# Side-chain substitutions in a nanobody against inositol-1-monophosphatase

The target is inositol-1-monophosphatase from green plants (Viridiplantae).

Target sequence: MAENDSLPEFLTIAVDAAKKAGEIIRKGFYQTKHVEHKGQVDLVTETDKACEDLIFNHLRQHFPKHKFIGEETTAACGATELTDGATWIVDPLDGTTNFVHGFPFVCVSIGLTIGKVPKVGVVYNPIMDELFTGIHGKGAFLNGKPIKVSSQSELVKSLLVTEVLMHLKYLIS

Starting nanobody, numbered sequentially rather than by an antibody scheme: QVQLQESGGGLVQAGGSLRLSCAASGSIASARSITWYRQAPGKQREWVATMLPSGIILYASSVEGRFTLSRDNAKNTVYLQMNSLKPEDTAVYYCNLSKDDESYWGQGTQVTVSS

Computed backbone of the complex, before any changes:
């Protein structure tokens, strides 16, 4: 299959996964006020793993031949090293310190590489309802609106997954 | 190798209640998560509720306050008590168990809520 012709479909499925995981993150996030600090650390860890399971179940159902990199519990062949095959890289809950302390700068991140080149990127902040998306060669978007990227716009398009993740981490830090 | 079997679905009038069961063929005590999903005809599968290992239960906004997830480890069974049912709750309900890096699904049970 020509993978570049499928990038819009890959993005659509990844956005759906991110939004579904986002609801779980949102619910866990607001539970932190009802547990002691020790329980808050457990809650973030458990929420992280539940989101990872949901995302991989969703992506694997649609893309059974793709590879997946996340925490050890969901590692595919070559989990410690990126290969040339279509590979999903998932951070199911970024911003765990913010999660524990009730700061709204948390997100789920889903990226796809093909030939070790970032092709699709999704970063979703479920607390602020901010959806960052990108497809290689088509730029980056926030809630469907184009994002202006300052000094490295052409390089950003070729490294979209990394740029989307770095932009969100910049906003969250 | 855990097998899940949902039961307790059926036809009920709006405002009524149903209790769904999900019987597992193995221990659920060590499950990483226990989740209910539902899927109405022509729609994508929707998250309903998840029980975390700590016992904390997270509910989707659409069901919070009306549905209660619980479990009986001695019977290896998970329950979804559904109260104040609405026609919008009509769907096939699926139980999912995440255990030992494996994901197990039941075949689903139909819930139909008539107005």
């Amino acid at each position: 299959m020509a993978e570049n012709d499928s990038l819009p479909e890959f993005l659509t499925i990844a956005v759906d996964a991110a939004k579904k995981a986002g609801e779980i993150i949102r619910k866990g996030f607001y539970q932190t006020k009802h547990v002691e600090h020790k329980g808050q650390v457990d809650l973030v860890t458990e929420t992280d793993k539940a989101c990872e399971d949901l995302i991989f179940n969703h992506l694997r159902q649609h893309f059974p031949k793709h590879k997946f990199i996340g925490e050890e519990t969901t590692a595919a062949c070559g989990a410690t090293e990126l290969t040339d095959g279509a590979t999903w890289i998932v951070d199911p809950l970024d911003g765990t310190t913010n999660f524990v302390h009730g700061f709204p700068f948390v997100c789920v991140s889903i990226g796809l590489t093909i030939g070790k080149v970032p092709k699709v990127g999704v970063v979703y902040n479920p607390i602020m309802d901010e959806l960052f998306t990108g497809i290689h060669g088509k730029g980056a978007f926030l809630n469907g609106k184009p994002i202006k990227v300052s000094s490295q716009s052409e390089l950003v398009k070729s490294l979209l997954v990394t740029e989307v993740l770095m932009h969100l981490k910049y906003l969250i830090s | 190798q855990v097998q899940l079997q949902e039961s307790g679905g059926g036809l009920v009038q709006a405002g009524g209640s149903l209790r769904l069961s999900c019987a597992a063929s193995g221990s659920i005590a060590s499950a990483r998560s226990i989740t209910w999903y539902r899927q109405a005809p022509g729609k994508q599968r929707e998250w309903v509720a998840t029980m975390l290992p700590s016992g904390i239960i997270l509910y989707a906004s659409s069901v919070e306050g009306r549905f209660t997830l619980s479990r009986d480890n001695a019977k290896n069974t998970v329950y979804l008590q559904m109260n104040s049912l609405k026609p919008e709750d009509t769907a096939v309900y699926y139980c999912n168990l995440s255990k030992d890096d494996e994901s197990y699904w039941g075949q689903g049970t139909q819930v139909t809520v008539s107005s």

All structures and outcomes described here come from computed predictions, not from measurements.

## 1. S33R and P53K

Should S33R and P53K be adopted, the target is predicted to be held far more weakly. In the starting binder, Ser33 of CDR1 grazes target Asp53, and Pro53 of CDR2 rests against target Glu46. Positive side chains might seem natural partners for these acids, yet the variant cannot be placed reliably on the target. The long side chains may lack room, although neither is tested alone. The starting design remains the running best.

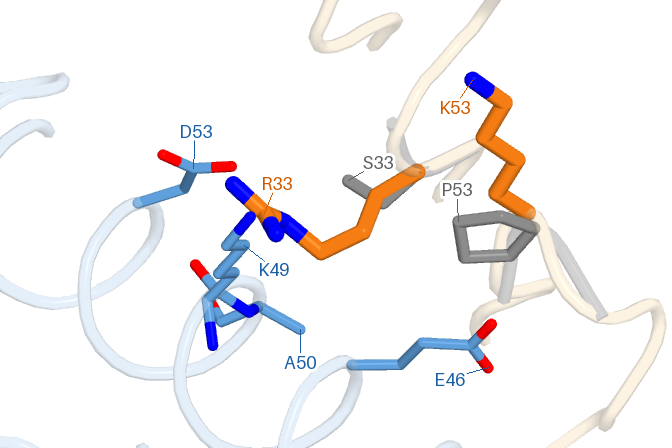
S33R and P53K overlaid on the earlier pose near target Glu46 and Asp53, with old side chains gray, new ones orange and target residues blue. Dashes in these pictures mark polar contacts in a single prediction; the text goes by what most predictions agree on, which may be fewer bonds.

## 2. L52V and I57G

Introducing L52V and I57G into the binder lowers its predicted affinity. In CDR2, Leu52 lies against target Glu46, whereas Ile57 has no consistent partner. No dependable binding geometry emerges. Valine may be too short to preserve the packing, or glycine may loosen the loop.

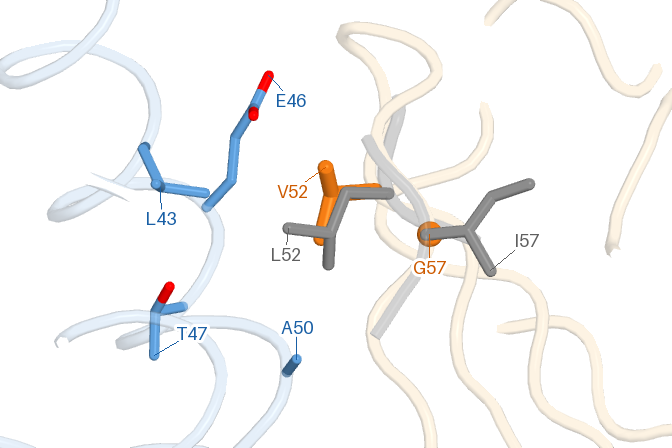
L52V and I57G, with target Leu43, Glu46, Thr47 and Ala50.

## 3. S33K, L52N and S54D

Carrying S33K, L52N and S54D, the binder is expected to bind far less readily. Its Ser54 originally makes two kinds of hydrogen bond to target Glu46, through backbone and side chain, and an aspartate here could repel that acid. Asparagine also makes the packing position 52 polar, while lysine adds length near target Asp53. The modelled complex is too uncertain to separate these effects.

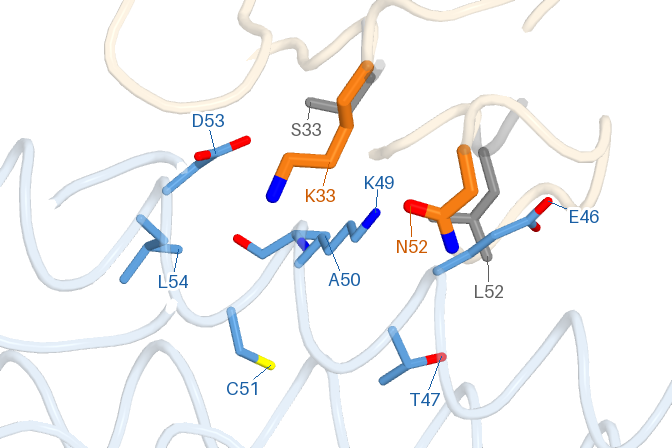
L52N and S33K overlaid on the earlier pose, with target Glu46, Ala50 and Asp53.

## 4. S54K

Should S54K be adopted alone, the predicted hold on the target will be much weaker. Although lysine complements the charge of target Glu46, the variant finds no convincing placement. A likely explanation is that its distant amino group cannot reproduce the close hydrogen bond of the serine hydroxyl.

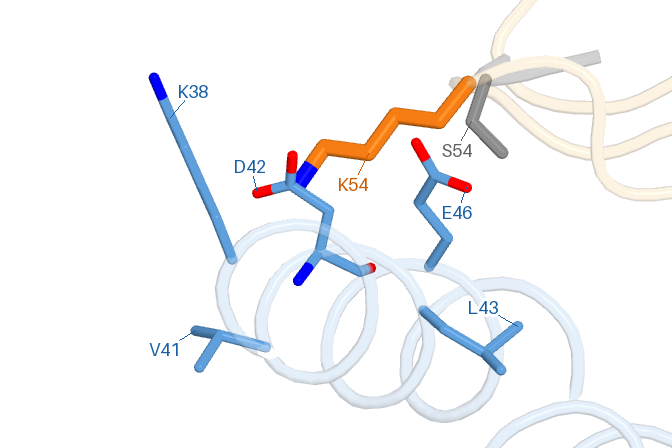
S54K overlaid on the earlier pose, with target Lys38, Asp42 and Glu46.

## 5. L58I, S98A and D101E

Introducing L58I, S98A and D101E sharply lowers the computed affinity. In the running best, Leu58 of CDR2 sits against target Lys27 and Gly28. In CDR3, Ser98 hydrogen-bonds to target Asp53, and Asp101 brushes target Thr73. Alanine cannot make serine's side-chain bond, and isoleucine branches closer to the backbone than leucine. Either could matter, but the variant yields no trustworthy structure in which to check.

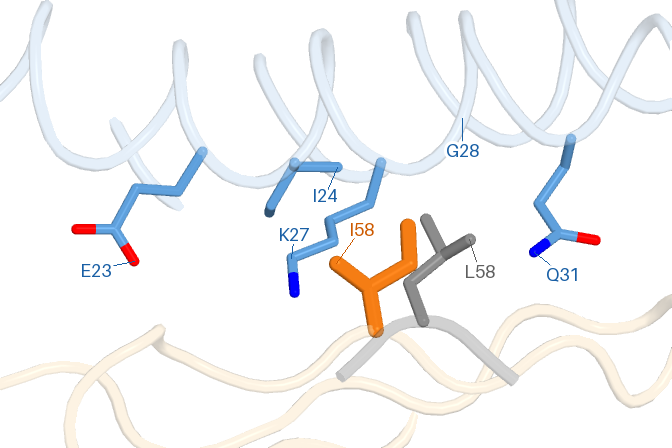
L58I, with target Ile24, Lys27, Gly28 and Gln31.

## 6. L52F

With L52F, the binder is predicted to bind less readily. The packing of its Leu52 against target Glu46 gives way to an uncertain arrangement. Since phenylalanine is also hydrophobic, the loss suggests that size and shape matter against this stretch of target helix.

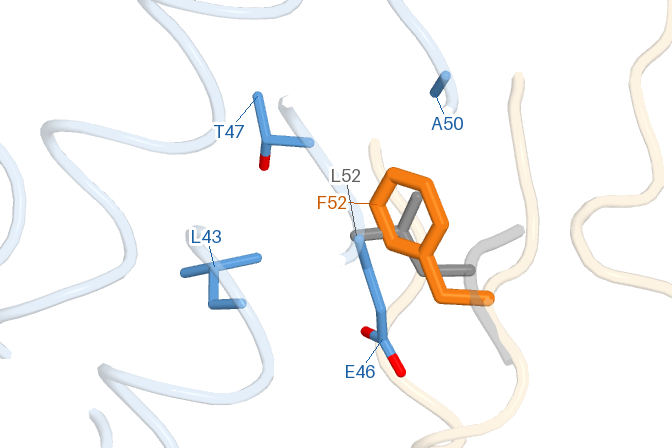
L52F, with target Leu43, Glu46, Thr47 and Ala50.

## 7. Y59D

Should Y59D be adopted, the target is expected to be held more tightly. Tyr59 in CDR2 engages target Lys27 only through a backbone hydrogen bond. Asp59 keeps that bond and adds a salt bridge to the same lysine, while binder Ser61 loses its hydrogen bond to it. The new charge pair apparently outweighs the loss. Y59D is carried forward in the running best.

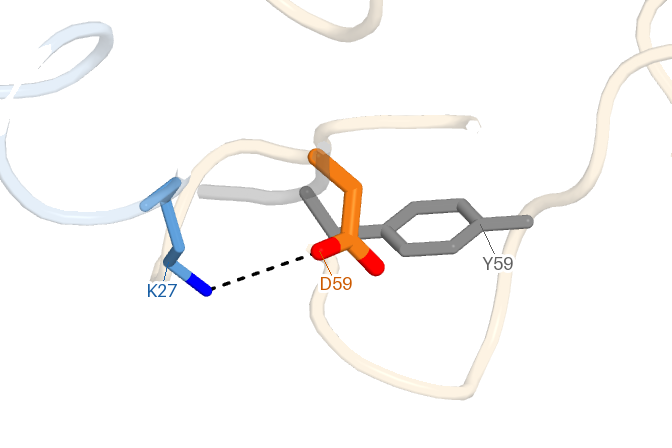
Y59D, with target Lys27.

## 8. S33T, P53A and I56Q

Introducing S33T, P53A and I56Q raises the predicted affinity. Where binder Ser33 only grazed target Asp53, Thr33 hydrogen-bonds to it and packs against target Ala50, a double role suited to a side chain with both a hydroxyl and a methyl group. In CDR2, Gln56 exchanges isoleucine's packing against target Gln31 and Leu43 for a hydrogen bond to Gln31, and Ala53 touches target Glu46 more lightly than proline did.

The new polar contacts plausibly explain the gain, but no single substitution can be credited. All three join Y59D in the running best.

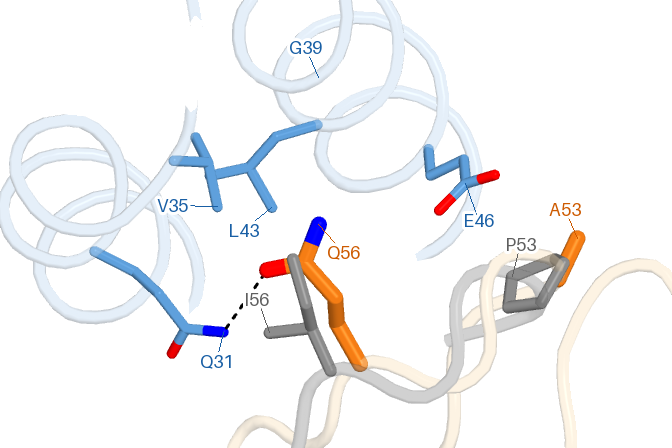
I56Q and P53A, with target Gln31, Leu43 and Glu46.

## 9. S98R

Bearing S98R, the binder is modelled as binding far less readily. Its Ser98 hydrogen-bonds to target Asp53, and arginine could in principle form a salt bridge there. Instead, no reliable complex is found, suggesting that this part of CDR3 lies too close to the target helix for so long a side chain.

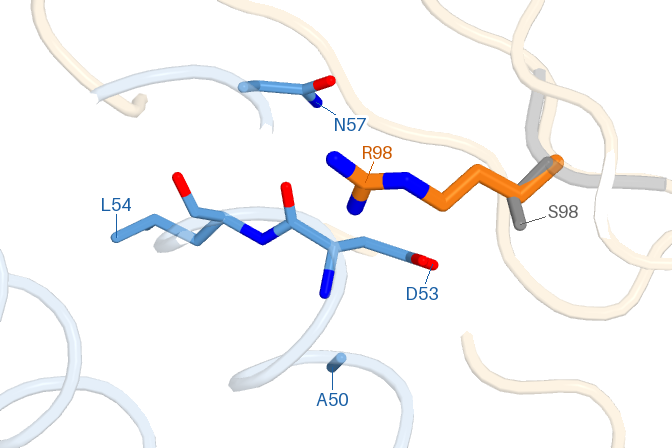
S98R overlaid on the earlier pose, with target Asp53, Leu54 and Asn57.

## 10. T33R, S54G and L58N

Should T33R, S54G and L58N be adopted, the computed grip on the target will be far weaker. The binder gives up the threonine that meets target Ala50 and Asp53, the hydroxyl that bonds to target Glu46, and the leucine that covers target Lys27 and Gly28. Its position becomes uncertain, and any of these losses could contribute.

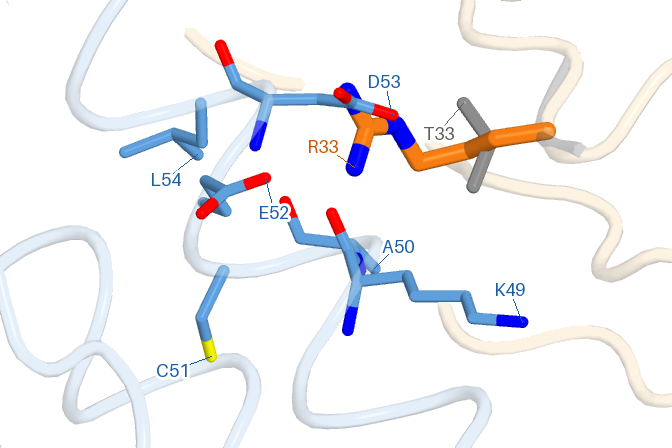
T33R overlaid on the earlier pose, with target Lys49, Ala50 and Asp53.

## 11. T33I, S54H and Q56W

Introducing T33I, S54H and Q56W lowers the modelled affinity, even though CDR2 gains contacts. His54 keeps the hydrogen bonds to target Glu46 and packs against both it and Asp42. Binder Trp56 loses the bond to target Gln31 but spreads over Val35, Gly39, Asp42 and Leu43, and binder Ala53 gains a backbone hydrogen bond to target Glu46.

Elsewhere the interface thins. Binder Ile33 loses the bond to target Asp53 and only skims Glu46, Lys49 and Ala50. Binder Arg32 no longer packs against target Lys49, and binder Ser103 loses its bond to target Asn57. Extra contact in one loop seemingly fails to repay the losses in the other two.

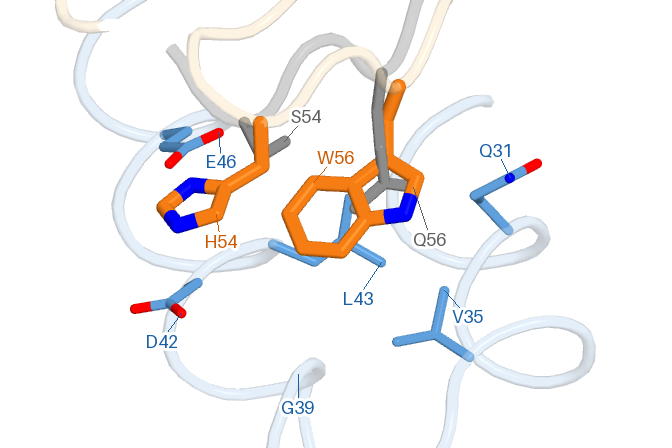
Q56W and S54H, with target Val35, Gly39, Asp42, Leu43 and Glu46.

## 12. S98T

With S98T, the binder is expected to bind less readily. Its Thr98 retains the hydrogen bond to target Asp53 and adds packing against it, while binder Asn96 gains a hydrogen bond to target Asn57. These contacts do not explain the decline. The running best keeps Ser98.

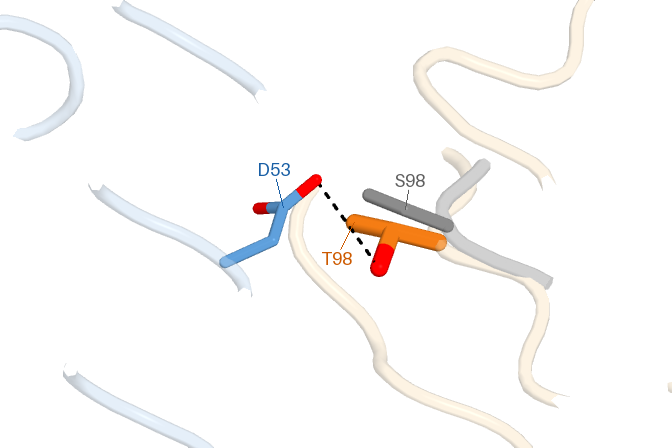
S98T, with target Asp53.

## 13. L52D

Should L52D be adopted, the target is predicted to be held much more weakly. Aspartate removes the nonpolar surface that binder Leu52 presents to target Glu46 and puts a negative charge beside that acid. Lost packing and repulsion probably both contribute to the lack of a well-defined complex.

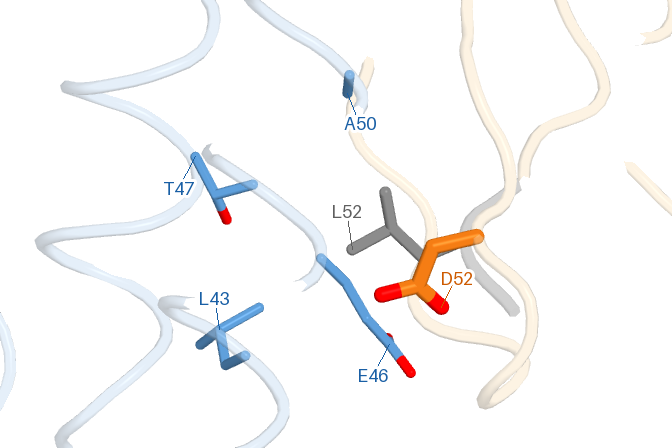
L52D overlaid on the earlier pose, with target Leu43, Glu46 and Ala50.

## 14. I57V and D101G

Introducing I57V and D101G raises the computed affinity. In CDR2, Val57 brushes target Gln31 just as Ile57 does. In CDR3, Asp101 makes glancing contact with target Thr74 and Cys77, whereas Gly101 has no regular partner. The contacts offer little explanation. Removing a negative charge near an acidic surface, or easing a turn with glycine, might help, but neither substitution is isolated. Both enter the running best.

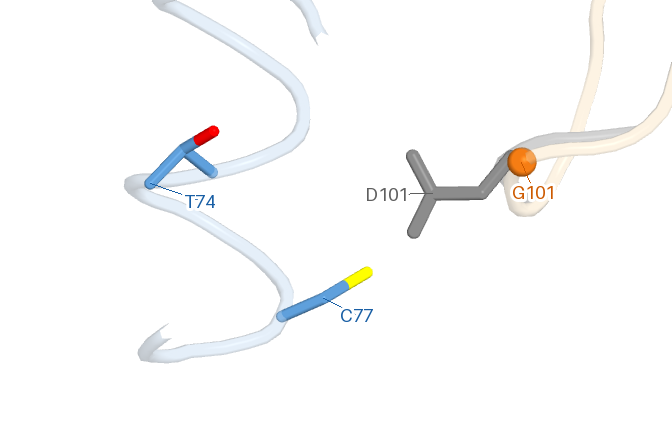
D101G, with target Thr74 and Cys77.

## 15. R32H and Q56Y

Carrying R32H and Q56Y, the binder is predicted to bind far less readily. In the running best, Arg32 of CDR1 forms salt bridges with target Glu52 and Asp53, hydrogen-bonds to the backbone of Lys49, and packs against Lys49 and Asp53. The shorter, mostly neutral His32 keeps only the Lys49 packing.

Binder Gln56 bonds to target Gln31 and the Gly39 backbone, whereas Tyr56 simply leans on target Val35. Binder Ala53 gains packing against target Glu46, but this appears poor compensation for the polar contacts lost at the two sites.

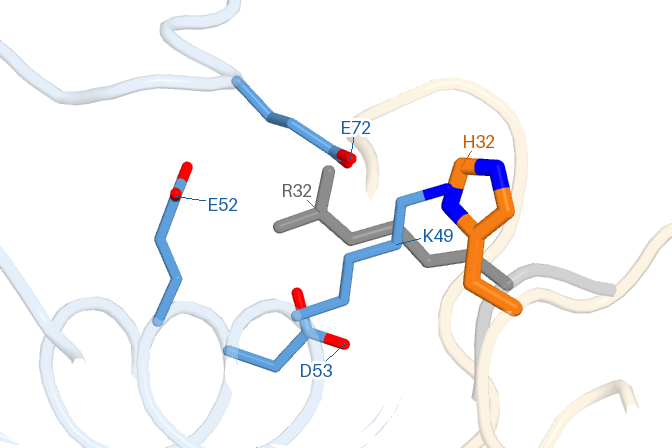
R32H, with target Lys49, Glu52, Asp53 and Glu72.

## 16. T33I

Should T33I be adopted alone, the modelled hold on the target will be far weaker. Binder Thr33 touches target Ala50 and hydrogen-bonds to Asp53, whereas the isoleucine variant has no dependable placement. Isoleucine is similarly branched but is larger and lacks the hydroxyl, so the lost bond, the extra bulk or both are likely causes. Variant 11 suffers less with the same substitution, suggesting that its cost depends on the surrounding sequence.

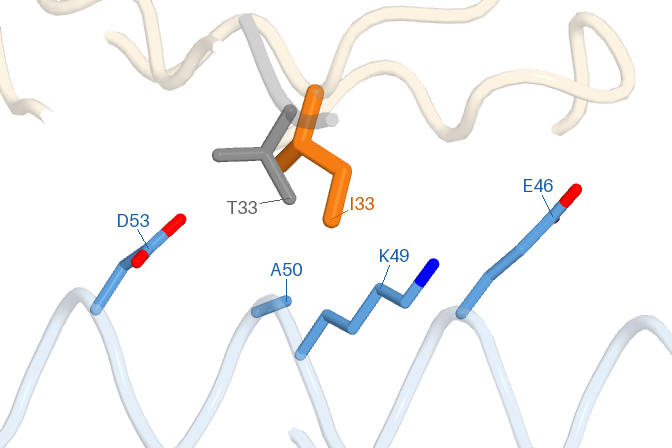
T33I, with target Ala50 and Asp53.

## 17. L52I, D59W and S103F

Introducing L52I, D59W and S103F greatly lowers the predicted affinity. Tryptophan cannot keep the salt bridge from binder Asp59 to target Lys27, and phenylalanine lacks the hydroxyl with which Ser103 of CDR3 bonds to target Asn57. Isoleucine reshapes the side chain facing target Glu46. No clear binding mode remains, and the individual costs are unknown. The running best is unchanged.

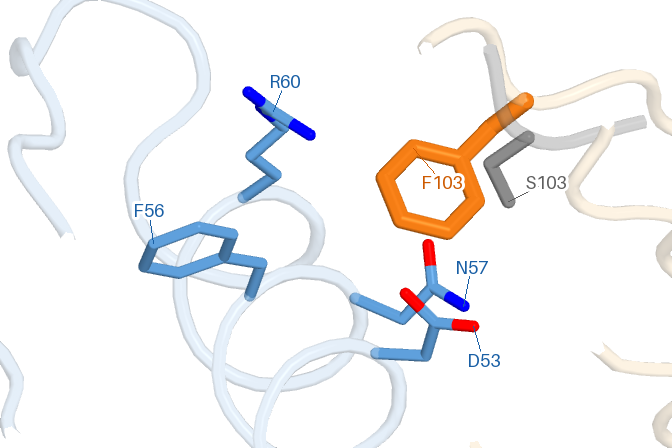
S103F, with target Asp53, Phe56, Asn57 and Arg60.

## The resulting design

The overall best is variant 14, which combines S33T, P53A, I56Q, I57V, Y59D and D101G. It is predicted to bind far better than the starting nanobody, and its interface is modelled with confidence.

Final sequence: QVQLQESGGGLVQAGGSLRLSCAASGSIASARTITWYRQAPGKQREWVATMLASGQVLDASSVEGRFTLSRDNAKNTVYLQMNSLKPEDTAVYYCNLSKDGESYWGQGTQVTVSS

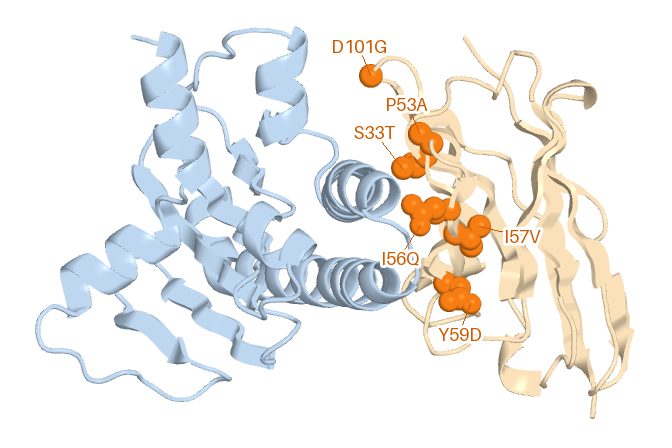
The whole final complex, with the target pale blue, the binder pale orange and the side chains that differ from the start as orange spheres.

## What this target wants from a binder

Along the largely acidic helical face from target Glu46 to Asn57, the predictions favor small hydrogen-bonding side chains on the binder: Ser54 for target Glu46, Thr33 and Ser98 for target Asp53, and Ser103 for target Asn57. Binder Arg32 supplies the positive charge for target Glu52 and Asp53, and no variant that replaces binder Leu52 matches the design it comes from.

Around target Lys27, they favor acidic partners, binder Asp59 and Glu64, with packing from binder Trp47 and Leu58. Nearby, the amide of binder Gln56 suits target Gln31 and Gly39. The unaltered framework also contributes, with Tyr37 and Trp105 meeting target Asn57, Gln44 bonding to target Asp16 and Lys20, and Arg45 bonding to target Gln61.

The predictions disfavor long basic side chains at binder positions 54 and 98, and probably 33, despite the neighbouring acids. They also disfavor phenylalanine or aspartate at 52, isoleucine at 33 and even threonine at 98. Aromatic residues at 56 appear only in combinations that fare worse. Overall, they favor polar groups of the right reach over added bulk or charge complementarity alone.